Researcher: The target is ribosomal-protein-alanine N-acetyltransferase from Aquificota, with this sequence: MGLRMAEVRDLLRVVEIEGASYSFPWSFSLFARELENPFSLFFVWEEEGEVVGYACYWLVEDEAYLANIAIDPSWRKRGLGRRLLEDSLERVRKMGAGEVVLEVRRGNRVALSLYRSVGFKVVGRRPRHYEDGEDAWVMRLKFQEVEDDGAGDYREAYGNSRGV

The starting minibinder is: RRKINLEFALSEPYLSFLYEHFRKKMKGMSEEEGERLRQRVLAQHREIVEEMLGGDPTEEEERILQRVLAFLRSVLEAAFRQAQAE

In silico complex, binder last:
């Protein structure tokens, strides 16, 4: 229960959630390609044996981009969006990201509040970024750097309770 | 041997991400600086693919990888040219 890497068996459920969440959803074939993209960190969130959310990041060098994230609308208002976001952010940090960047609709107050609450800050704006002409805020989270940079040592995150 | 789709770089959302990310990052770079960055990014892509394959690519895998890396290089070069025009 909780965060895991996506698998082929998840794709129909992911597409269903995507279609219920976005006006211009990614296609099944696009998610299938992301599942096989070695630079894509494609997670799902399980609750009670069901996939109810997903997050897709791209990691190039030490910068990650949060490309897509959603929780099934029928499962919202239970804190799952925050838990998905927090756990996936920690996972990408462990995989070498020094920061995460995202774009969010300027009018999406719920998402903006969530991103700020986990440490994202607005760093820019993209005019008319979305298909309907809405602007995007560009937000950035910089992970706190440890004294010995943490490369090859996972004890801070895995030694607290999770293991390798 | 695990089968991996080496055409991952042909995903339009990923290509758009790379183009825009590097267009911004390359602003003000010299030709030499831009080339060093492109080489580093391509080497990173190759290293990750080789790690996922679990060893050296087969001859067929190497041919596909070279085509993918050449395409990624062209995207990074286009991003560089756009950054210089801005």
């Amino acid at each position: 229960m909780g965060l895991r890497m996506a698998e082929v068996r998840d794709l129909l459920r992911v597409v269903e959630i995507e279609g219920a969440s976005y006006s211009f959803p990614w296609s099944f074939s696009l998610f299938a390609r992301e599942l096989e993209n070695p630079f894509s960190l494609f997670f799902v969130w399980e609750e009670e044996g069901e996939v109810v959310g997903y997050a897709c990041y791209w990691l190039v060098e030490d910068e990650a981009y949060l490309a897509n994230i959603a929780i099934d609308p029928s499962w919202r208002k239970r804190g799952l969006g925050r838990r998905l976001l927090e756990d996936s952010l920690e996972r990408v940090r462990k995989m070498g990201a020094g920061e995460v960047v995202l774009e969010v609709r300027r009018g999406n107050r719920v998402a903006l509040s969530l991103y700020r609450s986990v440490g994202f800050k607005v760093v820019g704006r993209r005019p008319r970024h979305y298909e309907d002409g809405e602007d995007a805020w560009v937000m950035r989270l910089k992970f706190q750097e440890v004294e010995d940079d943490g490369a090859g040592d996972y004890r801070e995150a895995y030694g607290n309770s999770r293991g390798v | 041997r695990r089968k991996i789709n080496l055409e991952f770089a042909l995903s339009e959302p990923y290509l758009s991400f790379l183009y825009e990310h590097f267009r911004k990052k390359m602003k003000g770079m010299s030709e030499e600086e831009g080339e060093r960055l492109r080489q580093r990014v391509l080497a990173q892509h190759r290293e990750i693919v080789e790690e996922m394959l679990g060893g050296d690519p087969t001859e067929e895998e190497e041919r596909i990888l070279q085509r993918v890396l050449a395409f990624l290089r062209s995207v990074l070069e286009a991003a560089f040219r756009q950054a210089q025009a801005e």

Modeller: All structures and binding changes here come from a model's predictions for each variant, not from measurements.

Researcher: What does F17W do in the binder's first helix?

Modeller: This candidate is expected to be a stronger binder, and it becomes the reference on which further substitutions are made. Like phenylalanine, tryptophan lies against the target's Trp58, Val60 and Tyr65, and its larger ring probably covers that hydrophobic patch more fully. Binder Val41 also reaches target Val60, although some loop contacts disappear, as does the salt bridge from binder Glu20 to target Arg126.

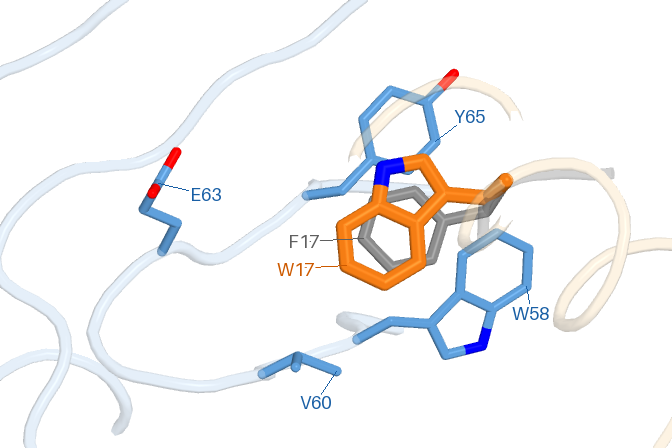
F17W is shown with the old side chain in gray, the new one in orange, and target Trp58, Val60, Glu63 and Tyr65 in blue. Each close-up shows one of several predicted models, with close polar atoms joined by dashes; some don't hold up in repeat predictions, and the text doesn't count them.

Researcher: And a tryptophan in the second helix, V49W?

Modeller: The prediction is essentially unchanged, so the reference stays. Valine rests on target Phe39, whereas tryptophan only grazes target Pro38. The binder shifts, and its loop picks up contacts with target Arg33 and Glu36, which may offset the loss.

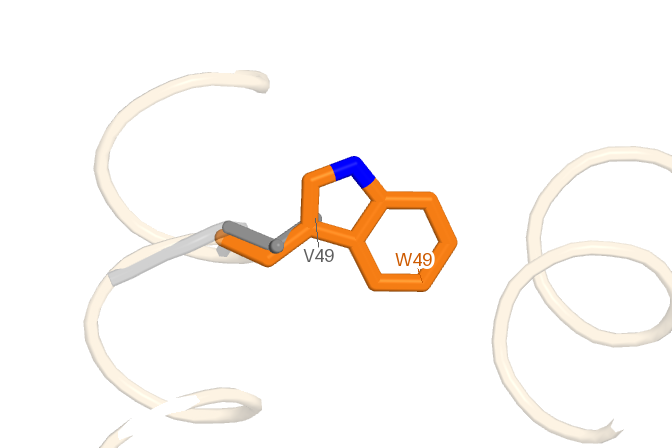
V49W is shown with the old binder laid onto the new pose.

Researcher: How does Y14V/V41H fare, with one substitution in each of those helices?

Modeller: It is strongly disfavored by the calculation and is dropped. In the reference, binder Tyr14 sits against target Phe39, Trp58 and Val60, while binder Val41 meets target Val60 and Glu61. The candidate cannot be placed reliably on the target. Shrinking one side chain and making the other more polar could each disrupt hydrophobic packing, but their effects cannot be separated.

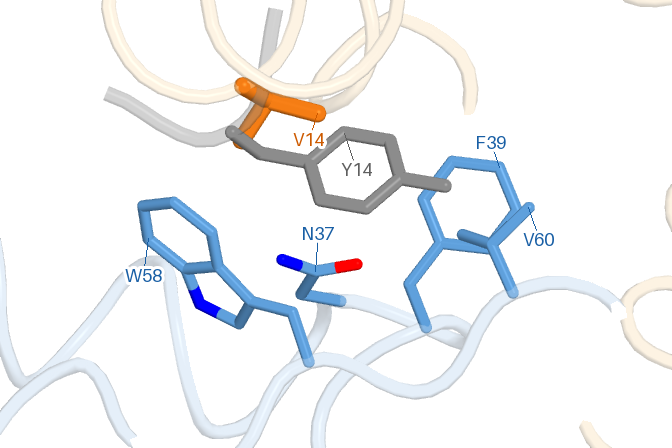
Y14V is shown with target Asn37, Phe39, Trp58 and Val60.

Researcher: What about P13R, near the start of the first helix?

Modeller: It comes out level in the prediction and is not kept. Arginine retains proline's contacts with target Leu30 and Trp58 and extends to Trp26, while binder Arg40 loses its packing against target Glu61. There seems to be room for a long side chain here.

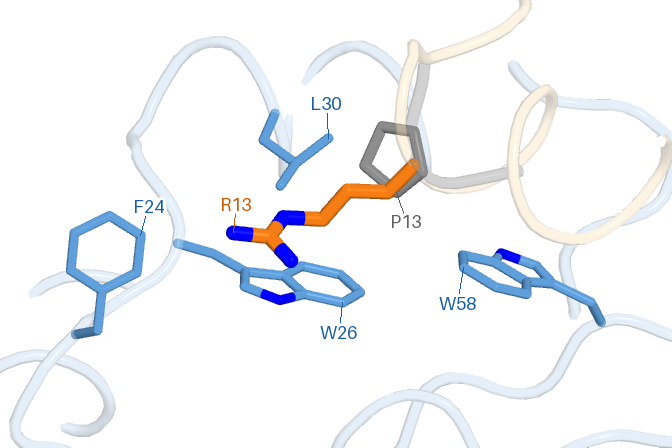
P13R appears beside target Phe24, Trp26, Leu30 and Trp58.

Researcher: What happens with L37F in the second helix?

Modeller: The modelled interaction gets weaker, so leucine stays. Either residue only brushes target Glu61. Elsewhere the binder's loop gains contacts, but its Tyr14 and Val41 lose target Val60, and its Arg40 no longer leans on target Glu61. The bulkier ring may alter how the helices settle.

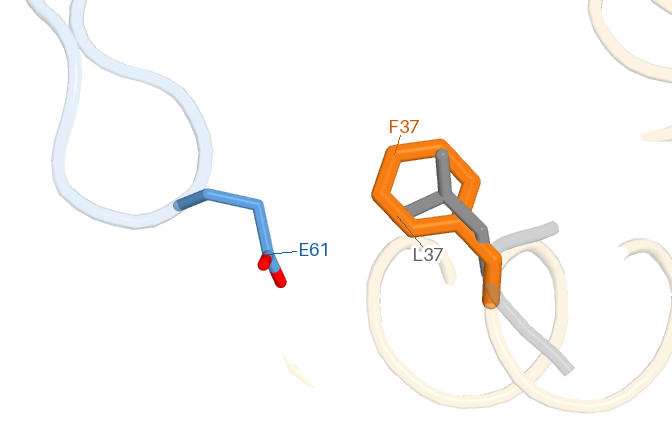
L37F is shown with target Glu61.

Researcher: And L37R at the same position?

Modeller: The calculation finds little difference, and the reference stands. Arginine forms a salt bridge with target Glu61, a natural pairing of opposite charges. However, target Val60 loses contact with binder Tyr14, Val41 and His45 while gaining binder His21, so poorer packing may cancel the benefit.

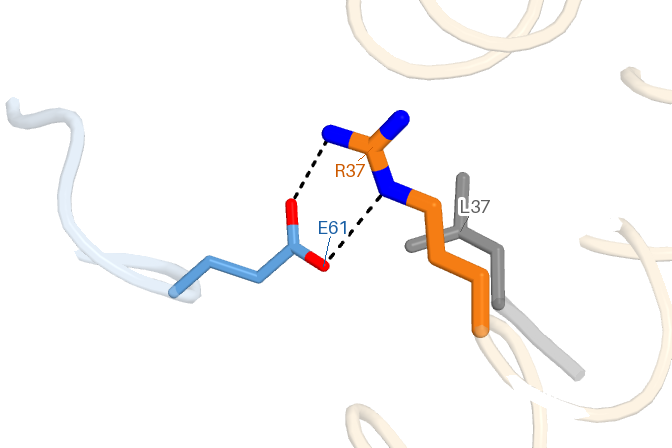
L37R is shown with target Glu61.

Researcher: Back in the first helix, what does W17M do?

Modeller: It is expected to hurt, and tryptophan is retained. Methionine still reaches target Trp58 and Tyr65 but misses Val60. Binder Tyr14 loses that valine too, and the salt bridge from binder Lys25 to target Glu63 goes. With phenylalanine also behind tryptophan, the patch appears to prefer a broad, flat ring to a smaller or more flexible hydrophobic group.

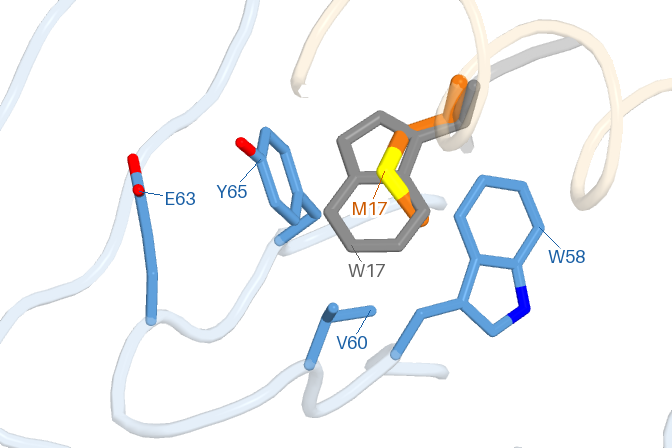
W17M appears with target Trp58, Val60, Glu63 and Tyr65.

Researcher: How about M52Q, further along the second helix?

Modeller: Predicted binding stays about the same, and the substitution is not adopted. Both side chains lie against target Pro38. They are similar in length, so reach may matter more here than hydrophobicity.

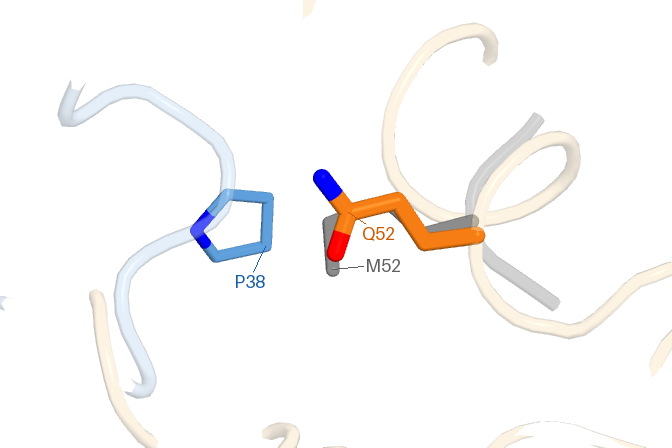
M52Q is shown beside target Pro38.

Researcher: What does F8G do in the loop before the first helix?

Modeller: It comes out ahead in the prediction and joins F17W in the reference. Phenylalanine makes only glancing contact with target Arg33, while glycine lies lightly against Arg33, Glu36, Asn37 and Pro38. Binder Asn5 now hydrogen-bonds to target Glu36, and the backbone of binder Glu7 to target Arg33, though binder Val49 loses target Phe39. Removing a bulky, little-used ring plausibly lets the loop settle closer.

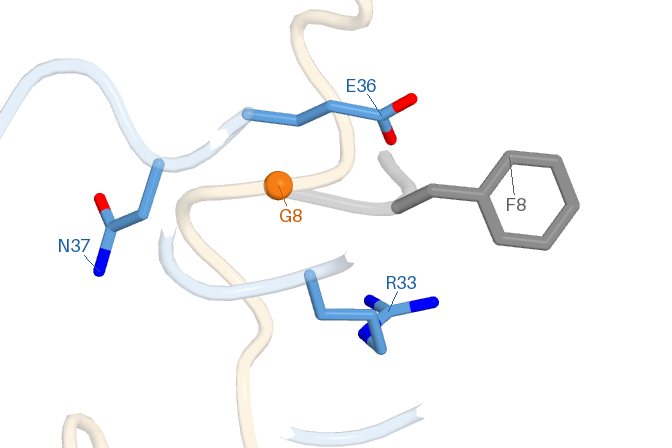
F8G is shown with target Arg33, Glu36 and Asn37.

Researcher: And E7D/L37F, in the loop and the second helix?

Modeller: This candidate is expected to be a weaker binder and is set aside. The backbone hydrogen bond from binder position 7 to target Arg33 disappears, leaving aspartate without a consistent partner, while position 37 still only skims target Glu61. L37F is disfavored alone on an earlier reference, so the decline cannot be pinned on E7D.

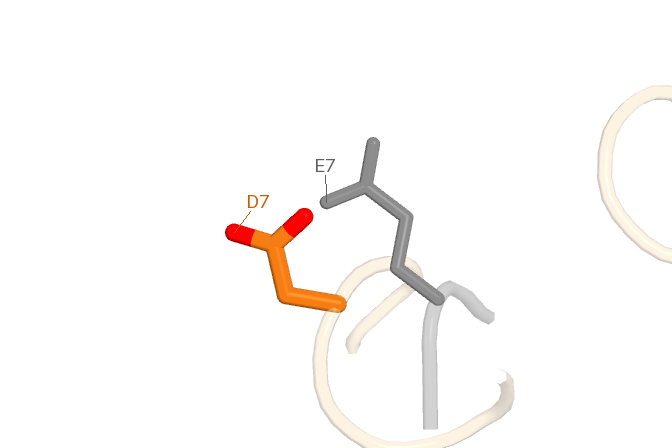
The binder's E7D substitution is shown in close-up.

Researcher: What about Y14D in the first helix?

Modeller: The modelled interaction gets much weaker, and tyrosine stays. Its ring contacts target Phe39, Trp58 and Val60, whereas with aspartate the model finds no dependable arrangement of the complex. The likely reason is that a short, charged group gives up the ring's packing and is costly to bury among nonpolar residues.

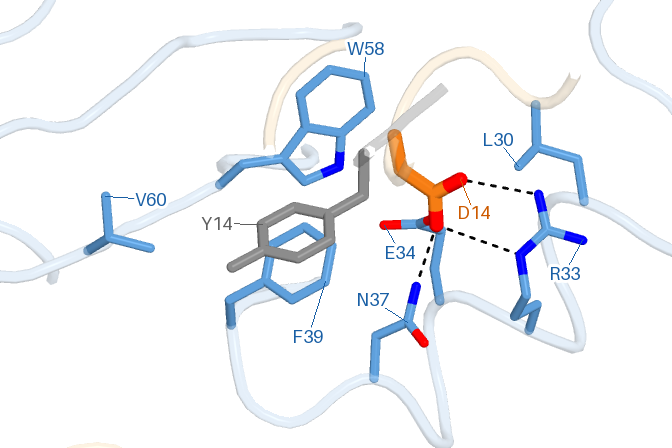
Y14D appears with target Leu30, Arg33, Glu34, Asn37, Phe39, Trp58 and Val60.

Researcher: How does P13Y/I48R fare, spanning the first and second helices?

Modeller: It is favored by the calculation, and both substitutions enter the reference. Binder Tyr13 keeps proline's contact with target Leu30 and trades Trp58 for Trp26, a suitable neighbor for an aromatic ring. Binder Arg48 keeps isoleucine's contact with target Pro38 but loses Phe39. The loop also rearranges: binder Arg2 hydrogen-bonds to the backbone of target Leu35, binder Ile4 meets target Glu36, binder Asn5 now bonds to that glutamate through its backbone, and binder Glu7 releases target Arg33. Neither substitution is seen alone, so the credit belongs to the pair.

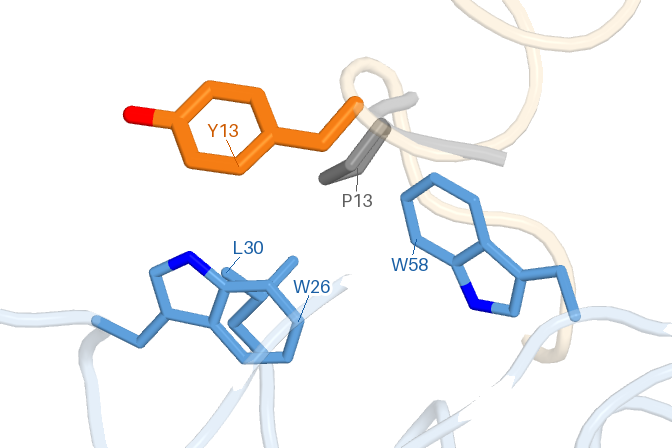
P13Y is shown with target Trp26, Leu30 and Trp58.

Researcher: What does Y14F do, removing just a hydroxyl?

Modeller: This candidate is expected to be a much stronger binder and becomes the reference. Tyrosine at this stage contacts target Asn37, Phe39 and Trp58, and phenylalanine exchanges Asn37 for Val60. Binder Val41 and third-helix Leu72 also reach target Phe39, and binder Gln44 hydrogen-bonds to the backbone of target Leu59. Burying a hydroxyl without a good partner is costly, so its removal may let the ring and the surrounding helices fit more snugly.

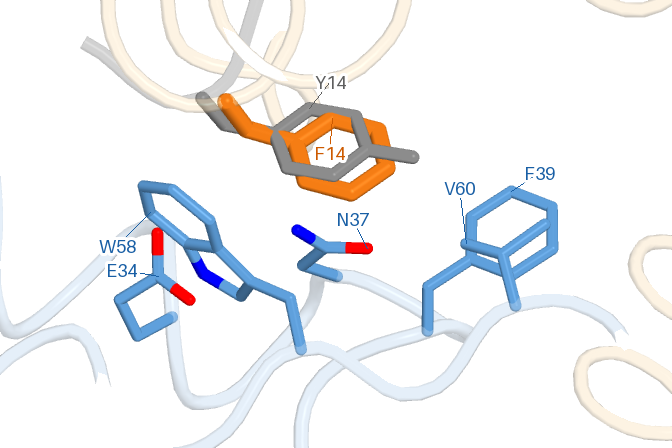
Y14F appears with target Glu34, Asn37, Phe39, Trp58 and Val60.

Researcher: And G8E in the loop?

Modeller: The modelled interaction hardly changes, so glycine remains. Both residues hydrogen-bond to target Arg33 through their backbone, and glutamate adds no salt bridge. This suggests that the predicted gain from F8G owes more to losing the ring than to glycine's special flexibility.

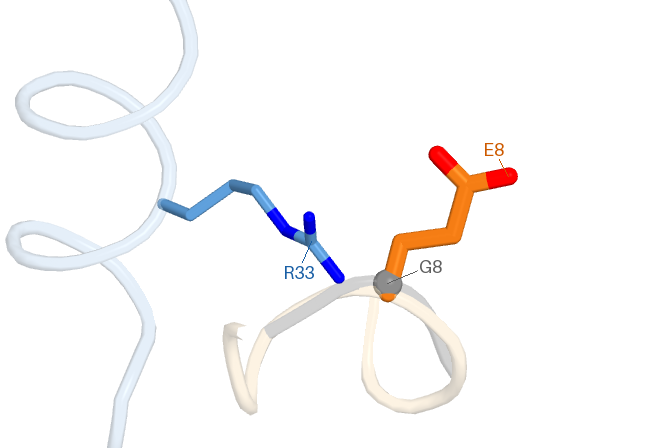
G8E is shown beside target Arg33.

Researcher: What happens with A9S/F14W, in the loop and the first helix?

Modeller: It comes out far behind in the prediction and is dropped. Alanine rests against target Glu36, while serine has only faint contact with Glu36, Asn37 and Pro38. Tryptophan keeps phenylalanine's partners and adds target Asn37, which binder Leu10 loses. The hydrogen bonds from binder Gly8 to target Arg33 and from binder Gln44 to target Leu59 also go. The larger ring may crowd the site, but serine could share the blame.

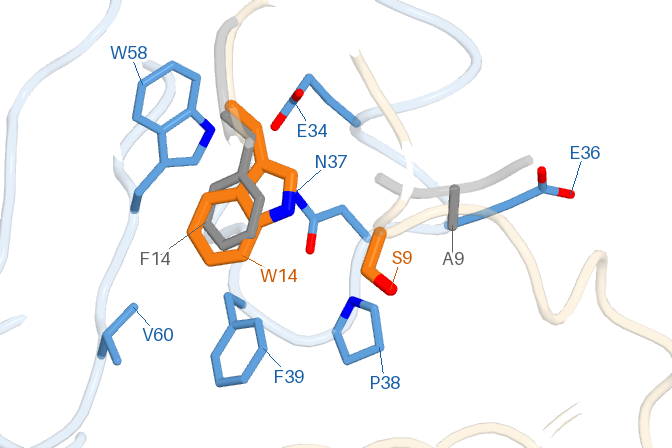
A9S/F14W is shown with target Glu34, Glu36, Asn37, Pro38, Phe39, Trp58 and Val60.

Researcher: How about I4M/L10N, both in the loop?

Modeller: The pair is expected to hurt, and neither is kept. Methionine preserves isoleucine's contact with target Glu36, but asparagine gives up leucine's contact with target Asn37 and only grazes Arg33. The same Gly8 and Gln44 hydrogen bonds are lost, and binder Leu72 leaves target Phe39. The contacts point toward L10N, though no candidate isolates it.

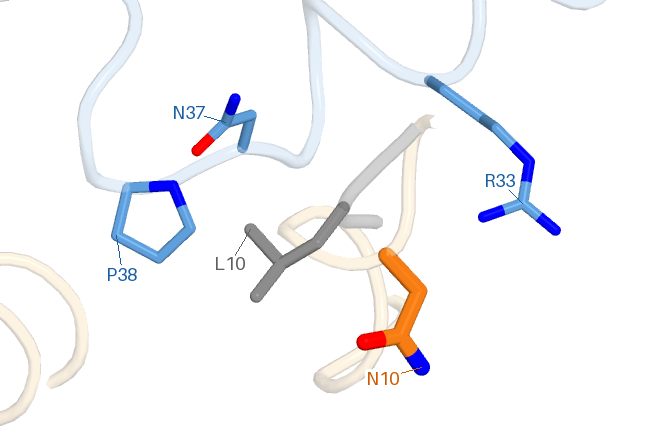
L10N appears with target Arg33, Asn37 and Pro38.

Researcher: Which design is best overall?

Modeller: The one carrying F8G/P13Y/Y14F/F17W/I48R. It is predicted to bind far more strongly than the start, and its interface is modelled with confidence. Its sequence is: RRKINLEGALSEYFLSWLYEHFRKKMKGMSEEEGERLRQRVLAQHRERVEEMLGGDPTEEEERILQRVLAFLRSVLEAAFRQAQAE

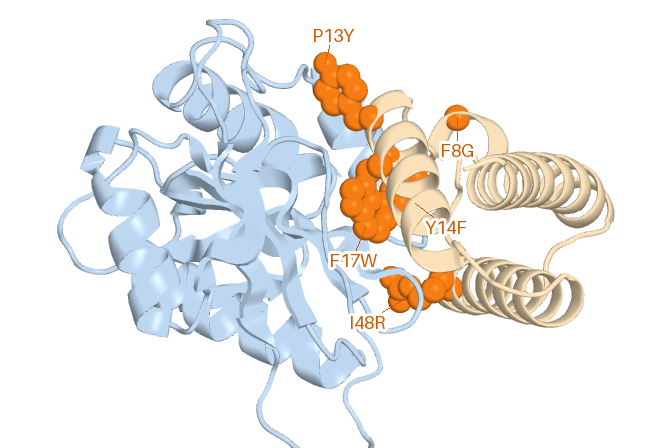
The whole final complex is shown with the target in pale blue, the binder in pale orange, and side chains that differ from the start as orange spheres.

Researcher: So what does this target want from a binder?

Modeller: The predictions favor well-fitted aromatic rings on the patch formed by target Phe39, Trp58, Val60 and Tyr65: phenylalanine at binder position 14 and tryptophan at 17, with nonpolar Leu18, Phe22, Val41 and Leu72 around them. At the rim, binder His21 and Lys25 pair with target Glu63, binder Arg40 with target Glu61, and binder Gln44 with the target's backbone. Binder Tyr13 and Arg48 are favored together, and so is a loop lying close along target Arg33 to Asn37, with glycine or glutamate at position 8.

The calculation disfavors aspartate at binder position 14 most clearly, and even tyrosine's hydroxyl is costly there. Valine and tryptophan at 14 are suspect, as is asparagine at 10, though each appears only in a pair. The predictions also argue against methionine at 17 and phenylalanine at 8 or 37, and they give no reward for an extra salt bridge at 37 when packing around target Val60 is lost with it.